Antibody Fv changes at the interface with copper resistance protein C

Target, copper resistance protein C from Gammaproteobacteria: MKKFKTLLAIAALTVSSSLFAHGMMNGSHPQDGAMMMEPTDRVEVNFAKPMKLVSLKVVDSSGKPVSIDFKRSKEAGTSFKAMIPSLKPDAYKVHWKAMGGDGHMMKGSFVFMQH

Starting antibody Fv: VH: DVQLQESGPSLVKPSQTLSLTCSVTGDSITNNFWSWIRKFPGNRLEYMGYVADDGKTFYNPSLKSRISITRDTSKNQYYLDLNSVTTEDTATYYCANLDLEYWGQGTLVTVSA VL: DIVLTQSPATLSVTPGNSVSLSCRASQSFSGWLHWYQQKSHESPRLLIKYTNTRASGIPSRFSGSGSGTDFTLSINSVETEDFGMYFCQQDLNSLLTFGGGTKLEIK

Backbone model:
Amino acid sequence: MKKFKTLLAIAALTVSSSLFAHGMMNGSHPQDGAMMMEPTDRVEVNFAKPMKLVSLKVVDSSGKPVSIDFKRSKEAGTSFKAMIPSLKPDAYKVHWKAMGGDGHMMKGSFVFMQH
Amino acid sequence: DVQLQESGPSLVKPSQTLSLTCSVTGDSITNNFWSWIRKFPGNRLEYMGYVADDGKTFYNPSLKSRISITRDTSKNQYYLDLNSVTTEDTATYYCANLDLEYWGQGTLVTVSA
Amino acid sequence: DIVLTQSPATLSVTPGNSVSLSCRASQSFSGWLHWYQQKSHESPRLLIKYTNTRASGIPSRFSGSGSGTDFTLSINSVETEDFGMYFCQQDLNSLLTFGGGTKLEIK
């Protein structure tokens, strides 16, 4: 049996949690919970206020890291992008950390599926 | 490779300030966030705080009135100052990066009269 | 604060056998949970990050799992070099907290 049904169930649960847990993130690419029918070539994180994106990590459903070209900017911004390699069909989780102007860390995750 | 090494006194008297140095090699301290952690007798770990790549700080609220984390970018070092110590501050002190991937060797500081 | 409770406090095992170490969080969070090993006279060593991602250089006999409030570190076929302390650590916000640890010792 293919894992597609399991991936959809996991994505649905995480989408609900991610929408309420993020706080400062106001968008991403892929969209949280998205089923990507075309190859995904980048990850984007968008914030409602200027933040410093401190960490960006991508893992597959088994927890194996995907190599991404993320370089931390020393300047605050509202939009951050990292290019990613060609992804195999799987469920992926993106973990991010960002620092606000007060020096406090905000953290969040979003999920997507690559078909 | 990033390496961290703690240095400072091993014995501090009560009511004095505990002062430690972390020397960082293999990266500039302006490129990362840097943490202090301590391990008490009995294996309890406590996160003390960090200094960000731009110099902003975060301190554990339980220590906020007593702790200061500073840095000297020209020496590639950052520092811990813990004021008004008591014997309950006896611990092994570690420096580390934000994600706690790279740790110093640790330094035991005993607070005793 | 998120409180992490590790059990058991001590786990005795014969080398070659497999074990599971438990970490329970006082509230549910999104899997920002990490595992560390600390052997005698050494600094803590990162084993597992984000619940189930092995850190660089960590043997495949170590694995992590869990969700919500219940997290597990598994060690398949324990080797003599694996004995020591194991800590879980949460990383949800700026204040990182650690579990009380599990001591893995030879049976």
């Amino acid at each position: 049996m293919k894992k597609f049904k399991t991936l959809l169930a996991i994505a649905a649960l995480t989408v609900s949690s991610s929408l309420f847990a993020h706080g400062m993130m106001n968008g991403s690419h892929p969209q949280d919970g998205a089923m990507m029918m075309e190859p995904t070539d980048r990850v984007e994180v968008n914030f409602a206020k200027p933040m410093k994106l401190v960490s960006l990590k991508v893992v597959d459903s088994s927890g194996k890291p995907v190599s991404i070209d993320f370089k931390r900017s020393k300047e605050a911004g509202t939009s951050f992008k990292a290019m990613i390699p060609s992804l195999k069909p799987d469920a992926y989780k993106v973990h991010w950390k960002a620092m606000g102007g007060d020096g406090h860390m905000m953290k969040g995750s979003f999920v997507f599926m690559q078909h | 490779d990033v390496q961290l090494q703690e240095s400072g006194p091993s014995l501090v008297k009560p009511s004095q300030t505990l002062s430690l140095t972390c020397s960082v090699t293999g990266d500039s301290i302006t490129n990362n966030f840097w943490s202090w952690i301590r391990k008490f007798p009995g294996n309890r770990l406590e996160y003390m705080g960090y200094v960000a790549d731009d110099g902003k700080t975060f301190y554990n609220p339980s220590l906020k009135s007593r702790i200061s984390i500073t840095r000297d970018t020209s020496k590639n070092q950052y520092y811990l100052d813990l004021n008004s110590v008591t014997t309950e501050d006896t611990a092994t002190y570690y420096c580390a990066n934000l994600d706690l991937e790279y740790w110093g060797q640790g330094t035991l500081v005993t607070v005793s009269a | 604060d998120i409180v992490l409770t590790q059990s058991p406090a001590t786990l005795s095992v014969t080398p070659g056998n497999s074990v599971s170490l438990s970490c329970r969080a006082s509230q549910s969070f999104s899997g920002w949970l990490h595992w560390y090993q600390q052997k005698s006279h050494e600094s803590p060593r990162l084993l597992i990050k984000y619940t189930n991602t092995r850190a660089s250089g960590i043997p495949s006999r170590f694995s992590g799992s869990g969700s919500g409030t219940d997290f597990t570190l598994s060690i398949n076929s324990v080797e003599t070099e694996d004995f020591g302390m194991y800590f879980c650590q949460q990383d949800l916000n700026s204040l990182l907290t650690f579990g009380g640890g599990t001591k893995l010792e030879i049976k």

The site lay mainly on the target's strands and the loop around G101, where a nonpolar patch of V54, M99 and M105 was accompanied by many basic side chains. Binder residues are marked HC (heavy chain) or LC (light chain), unmarked residues are the target's, and numbering is sequential along each chain. Every structure and binding outcome described here was predicted by computation rather than measured.

In the starting design, HC F33, HC A52 and HC L98 covered the nonpolar patch, while HC D53 and HC D54 paired with K52. LC W32 lay against H95, W96, K97 and K107. Each mutant was built from, and compared with, the current lead, initially this starting design.

HC K56→R, in CDR-H2, left the modelled interaction about as strong as before. The lysine had rested against G101 and G103, whereas the arginine lay on M99 and hydrogen-bonded to the backbone of G100 and G101. It also brought its positive charge near K52, which may have offset those bonds. The change was not kept.

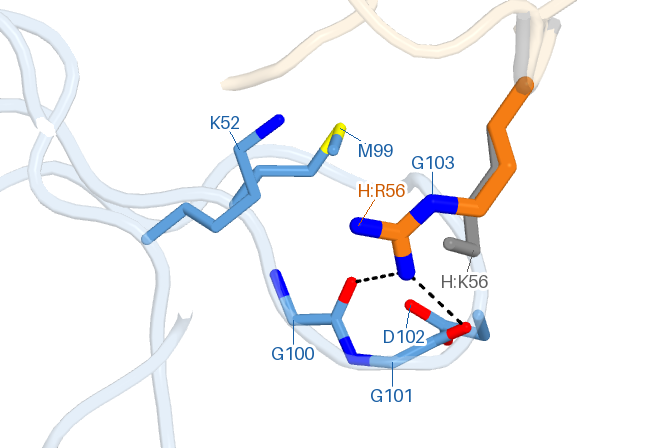
HC K56→R, with the old side chain in gray, the new one in orange, and target residues K52 and M99 through G103 in blue. The close-ups each come from a single predicted structure, whose polar contacts are dashed; the text follows the consensus of the predictions, so the two can differ.

HC D99→N, in CDR-H3, gave a predicted loss. The aspartate had formed a salt bridge with K97, which a neutral amide cannot do. That may have mattered, but the mutant could not be placed reliably on the target, so its contacts were unknown.

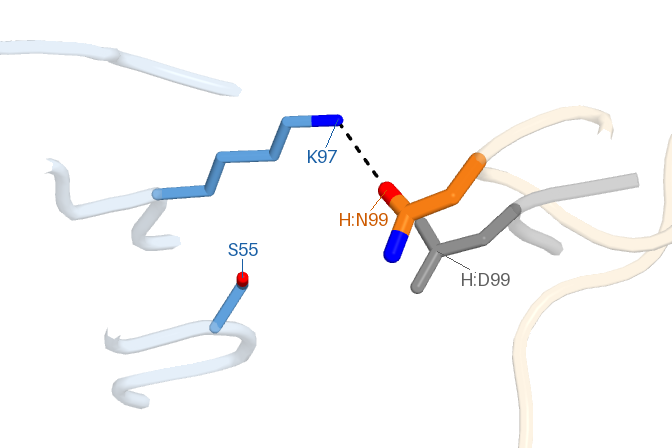
HC D99→N with target residues S55 and K97.

For LC G31→N, in CDR-L1, the predicted effect was neutral. The glycine had made no consistent contact, and the asparagine only grazed K93 and H95. Elsewhere, LC D91 gained packing against K107 and LC T53 lost it against P65. The starting design remained the current lead.

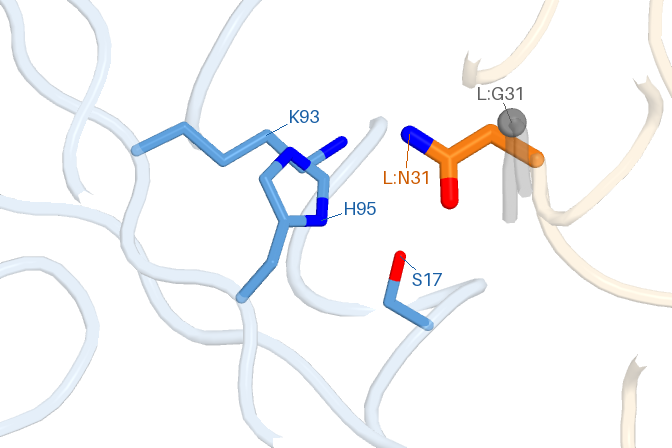
LC G31→N with target residues K93 and H95.

When HC K56→R was combined with LC N93→G in CDR-L3, the modelled interface improved. The arginine again bonded to the backbone of G100 and G101, and a backbone hydrogen bond from LC G93 to K97 replaced the one from LC N93 to K107. HC Y50 gained contact with M105, although HC D99 lost its salt bridge to K97 and LC D91 its bonds to K107. Glycine may have let the loop settle differently, but this mutant alone could not separate that from a joint effect of the changes. Both were carried into the current lead.

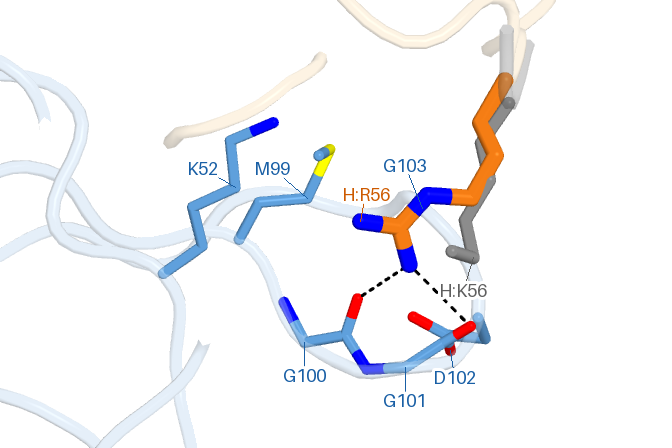
HC K56→R in the double mutant, with target residues K52 and M99 through G103.

LC Y50→L, in CDR-L2, made the modelled interaction stronger. Both side chains packed against H95, while a hydrogen bond from LC W32 to S109 and the packing of LC T53 against G63 disappeared. The smaller leucine may have fitted more easily beside H95, but the contacts did not explain the gain. This mutant became the current lead.

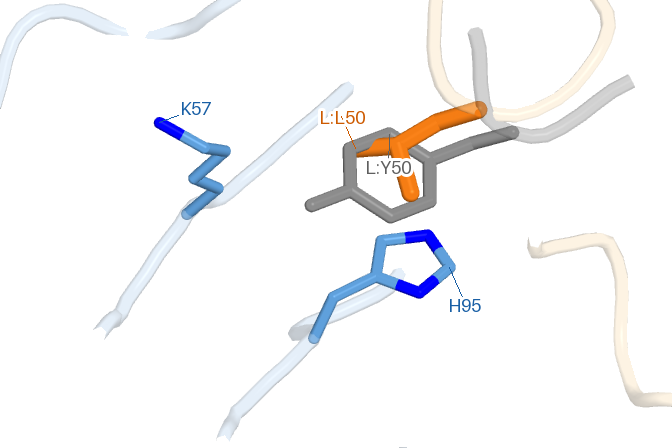
LC Y50→L with target residues K57 and H95.

HC F58→I in CDR-H2, together with HC D99→T, produced a large predicted loss. In the current lead, the phenylalanine lay against H104 and the aspartate only brushed K57. The mutant had no dependable placement on the target. Losing the ring, the negative charge or both could have been responsible, and neither change was kept.

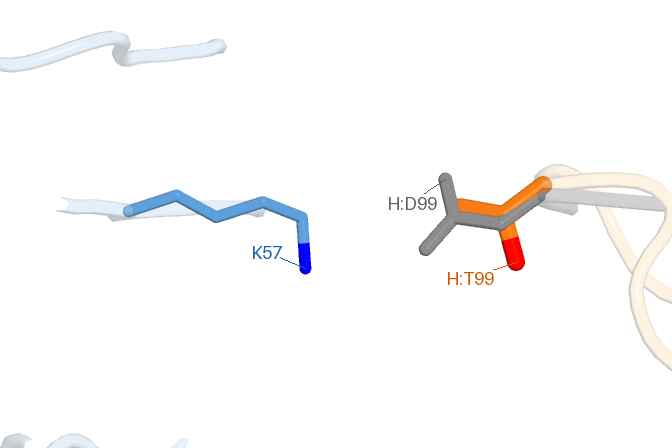
HC D99→T with target residue K57, the mutant overlaid on the earlier design's pose.

With the reversion LC G93→N, the modelled interface deteriorated. The backbone hydrogen bond to K97 gave way to glancing contacts with M105, M106 and K107, and HC Y50 came away from M105. HC D99 regained its salt bridge to K97 and LC T53 its packing on G63, evidently without compensating. This single change showed that the glycine itself contributed, and it stayed.

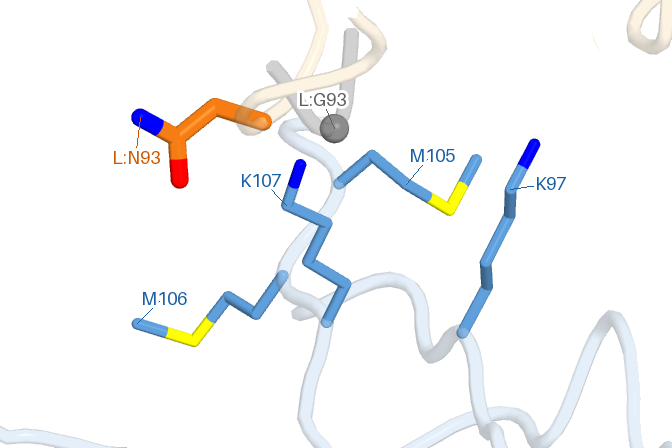
LC G93→N with target residues K97, M105, M106 and K107.

The predicted effect of LC D91→E, in CDR-L3, was negative. The glutamate preserved the salt bridge with K97 and added packing and a backbone hydrogen bond to K107, but LC G93 lost its backbone bond to K97. The longer side chain probably shifted the loop out of a more favorable arrangement, so the aspartate was retained.

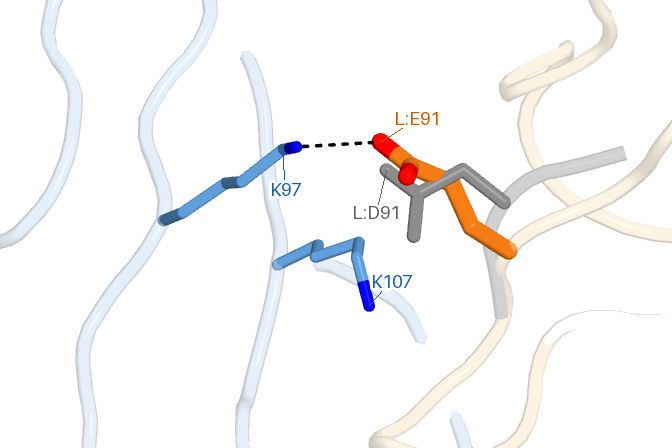
LC D91→E with target residues K97 and K107.

Pairing LC S30→A in CDR-L1 with the reversion LC L50→Y made the modelled interaction weaker. The serine had lightly touched H95 and S109, and the alanine just reached K107. The tyrosine packed on K57 as well as H95, and the contacts of LC W32 with S109 and LC T53 with G63 returned, while HC R56 left G103. The result agreed with the earlier preference for leucine, although the alanine's share was unknown. The current lead stood.

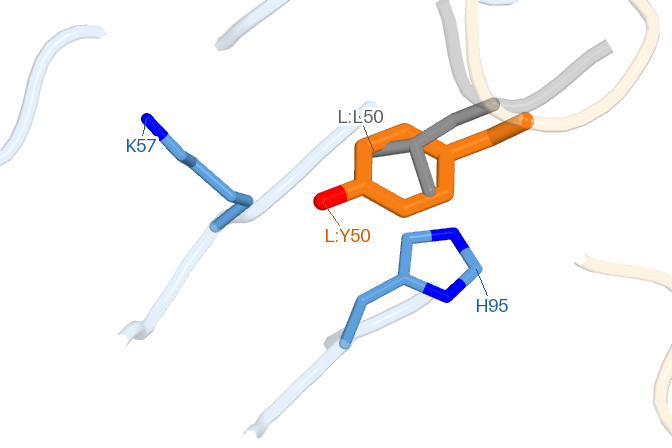
LC L50→Y with target residues K57 and H95.

LC S30→D brought a predicted gain. In place of the serine's marginal contacts, the aspartate formed a salt bridge and a backbone hydrogen bond with K93, plus a hydrogen bond to S109. A short acidic side chain appeared well suited to this lysine and hydroxyl, and no contact was lost elsewhere. The change joined the current lead.

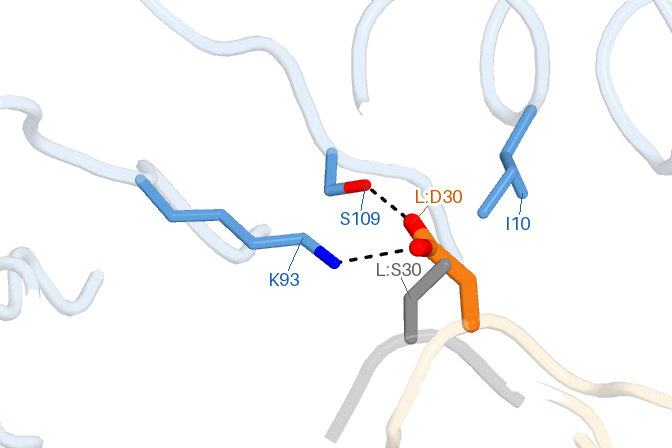
LC S30→D with target residues K93 and S109.

HC F33→I in CDR-H1, combined with LC D91→E, had a negative predicted effect. The phenylalanine had spanned V54, M99 and M105, but the isoleucine reached only V54. The glutamate again engaged K107 as LC G93 lost its bond to K97, and HC D99 recovered its bridge to K97. Thinner coverage of the methionines was a plausible cost, but the glutamate had already been unfavorable alone, so the isoleucine's role was unresolved. Both changes were dropped.

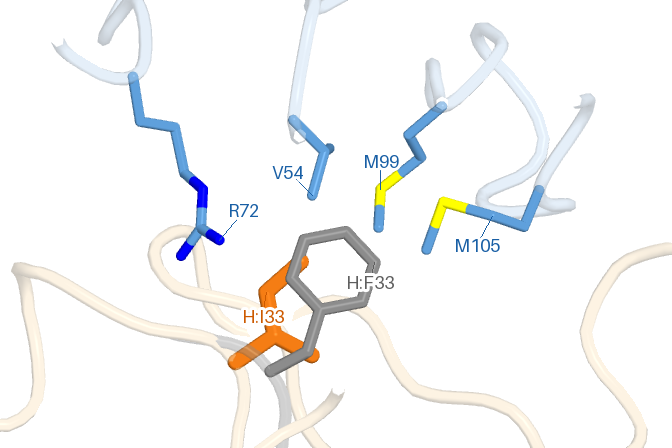
HC F33→I with target residues V54, R72, M99 and M105.

HC T57→I in CDR-H2, made alongside LC G31→N, gave neither a predicted gain nor a loss. Neither original residue had held a steady contact. The isoleucine skimmed D102 and G103, and the asparagine hydrogen-bonded to K93 and H95. The pair was not carried forward.

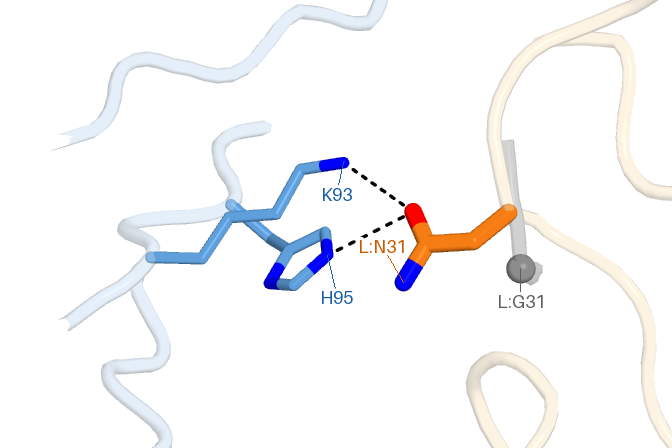
LC G31→N in the double mutant, with target residues K93 and H95.

With LC G31→N alone on the current lead, the modelled interaction was essentially unchanged. The asparagine added a hydrogen bond to K93 that the glycine lacked, but such a bond may do little more than replace one to water. The glycine stayed.

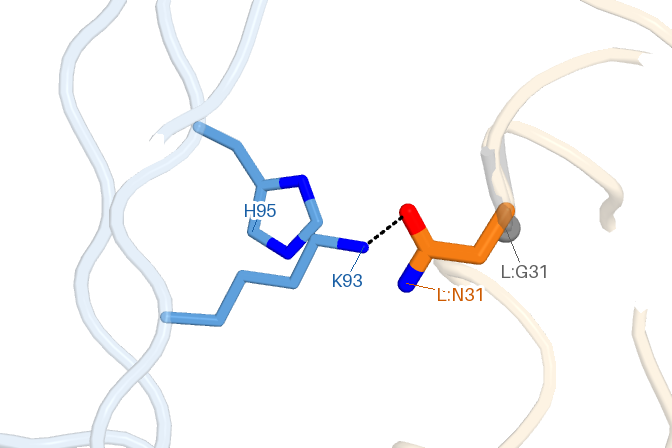
LC G31→N as a single change, with target residues K93 and H95.

When LC D91→E was made alone again, now with LC D30 present, the modelled interaction got weaker. The glutamate kept the K97 salt bridge and engaged K107, while HC D99 regained K97 and LC T53 packed on G63. However, HC R56 lost G103, HC F58 lost H104, and LC G93 lost its backbone bond to K97. Loss of that bond was common to every glutamate mutant, making it a likely contributor. The current lead was retained.

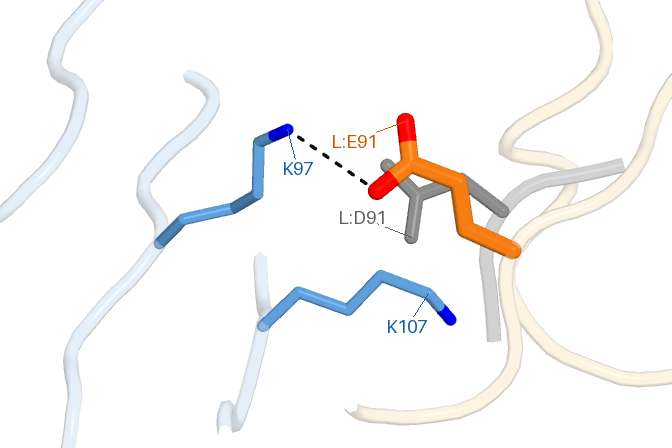
LC D91→E shown with target residues K97 and K107.

HC T57→I on its own had a neutral predicted effect. Neither threonine nor isoleucine made lasting contact with the target, which probably explained the indifference, and the change was not adopted.

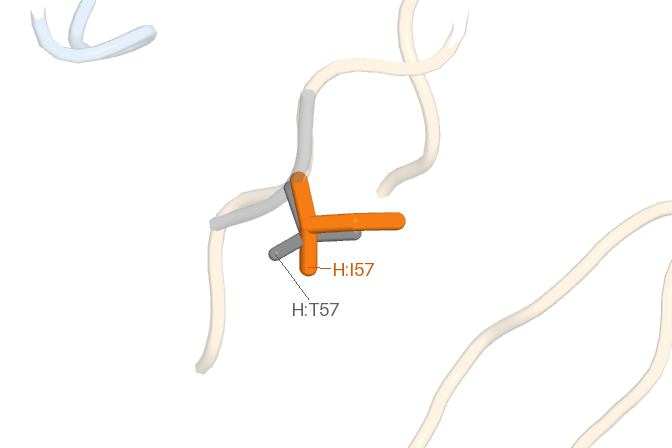
HC T57→I, with no target residue near enough to be drawn.

The best design overall carried HC K56→R, LC S30→D, LC Y50→L and LC N93→G. Its modelled interaction was far stronger than that of the starting design, and its interface was predicted with confidence.

Final design: VH: DVQLQESGPSLVKPSQTLSLTCSVTGDSITNNFWSWIRKFPGNRLEYMGYVADDGRTFYNPSLKSRISITRDTSKNQYYLDLNSVTTEDTATYYCANLDLEYWGQGTLVTVSA VL: DIVLTQSPATLSVTPGNSVSLSCRASQSFDGWLHWYQQKSHESPRLLIKLTNTRASGIPSRFSGSGSGTDFTLSINSVETEDFGMYFCQQDLGSLLTFGGGTKLEIK

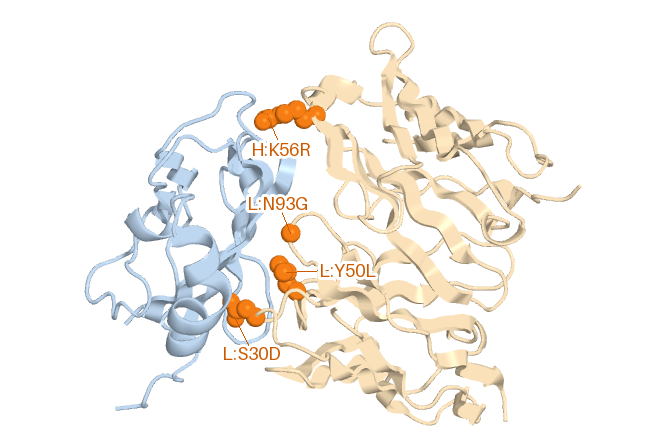
The whole final complex, with the target in pale blue, the binder in pale orange, and side chains that differ from the start as orange spheres.

Taken together, the predictions favored a binder that covered the nonpolar patch and met the target's lysines with short acidic side chains. HC F33, HC Y50, HC A52 and HC L98 supplied the cover, HC F58 lay on H104, and LC W32 spanned H95 to K97 and K107, although none of these was changed in isolation. HC D53 and HC D54 paired with K52, LC D91 with K97, LC D30 with K93, and HC D99 ultimately with K57. The best-supported preferences were aspartate at LC 30 and LC 91, leucine over tyrosine at LC 50, and glycine at LC 93 with its backbone bond to K97. HC R56 bonded to the backbone of G100 and G101, but was neutral when introduced alone.

The predictions argued against lengthening LC D91, restoring asparagine at LC 93 or neutralizing HC D99. Less certainly, they disfavored trading the rings of HC F33 and HC F58 for isoleucine. Asparagine at LC 31 and isoleucine at HC 57 offered no predicted benefit, and extra contact with K107 did not pay when the backbone bond to K97 was lost.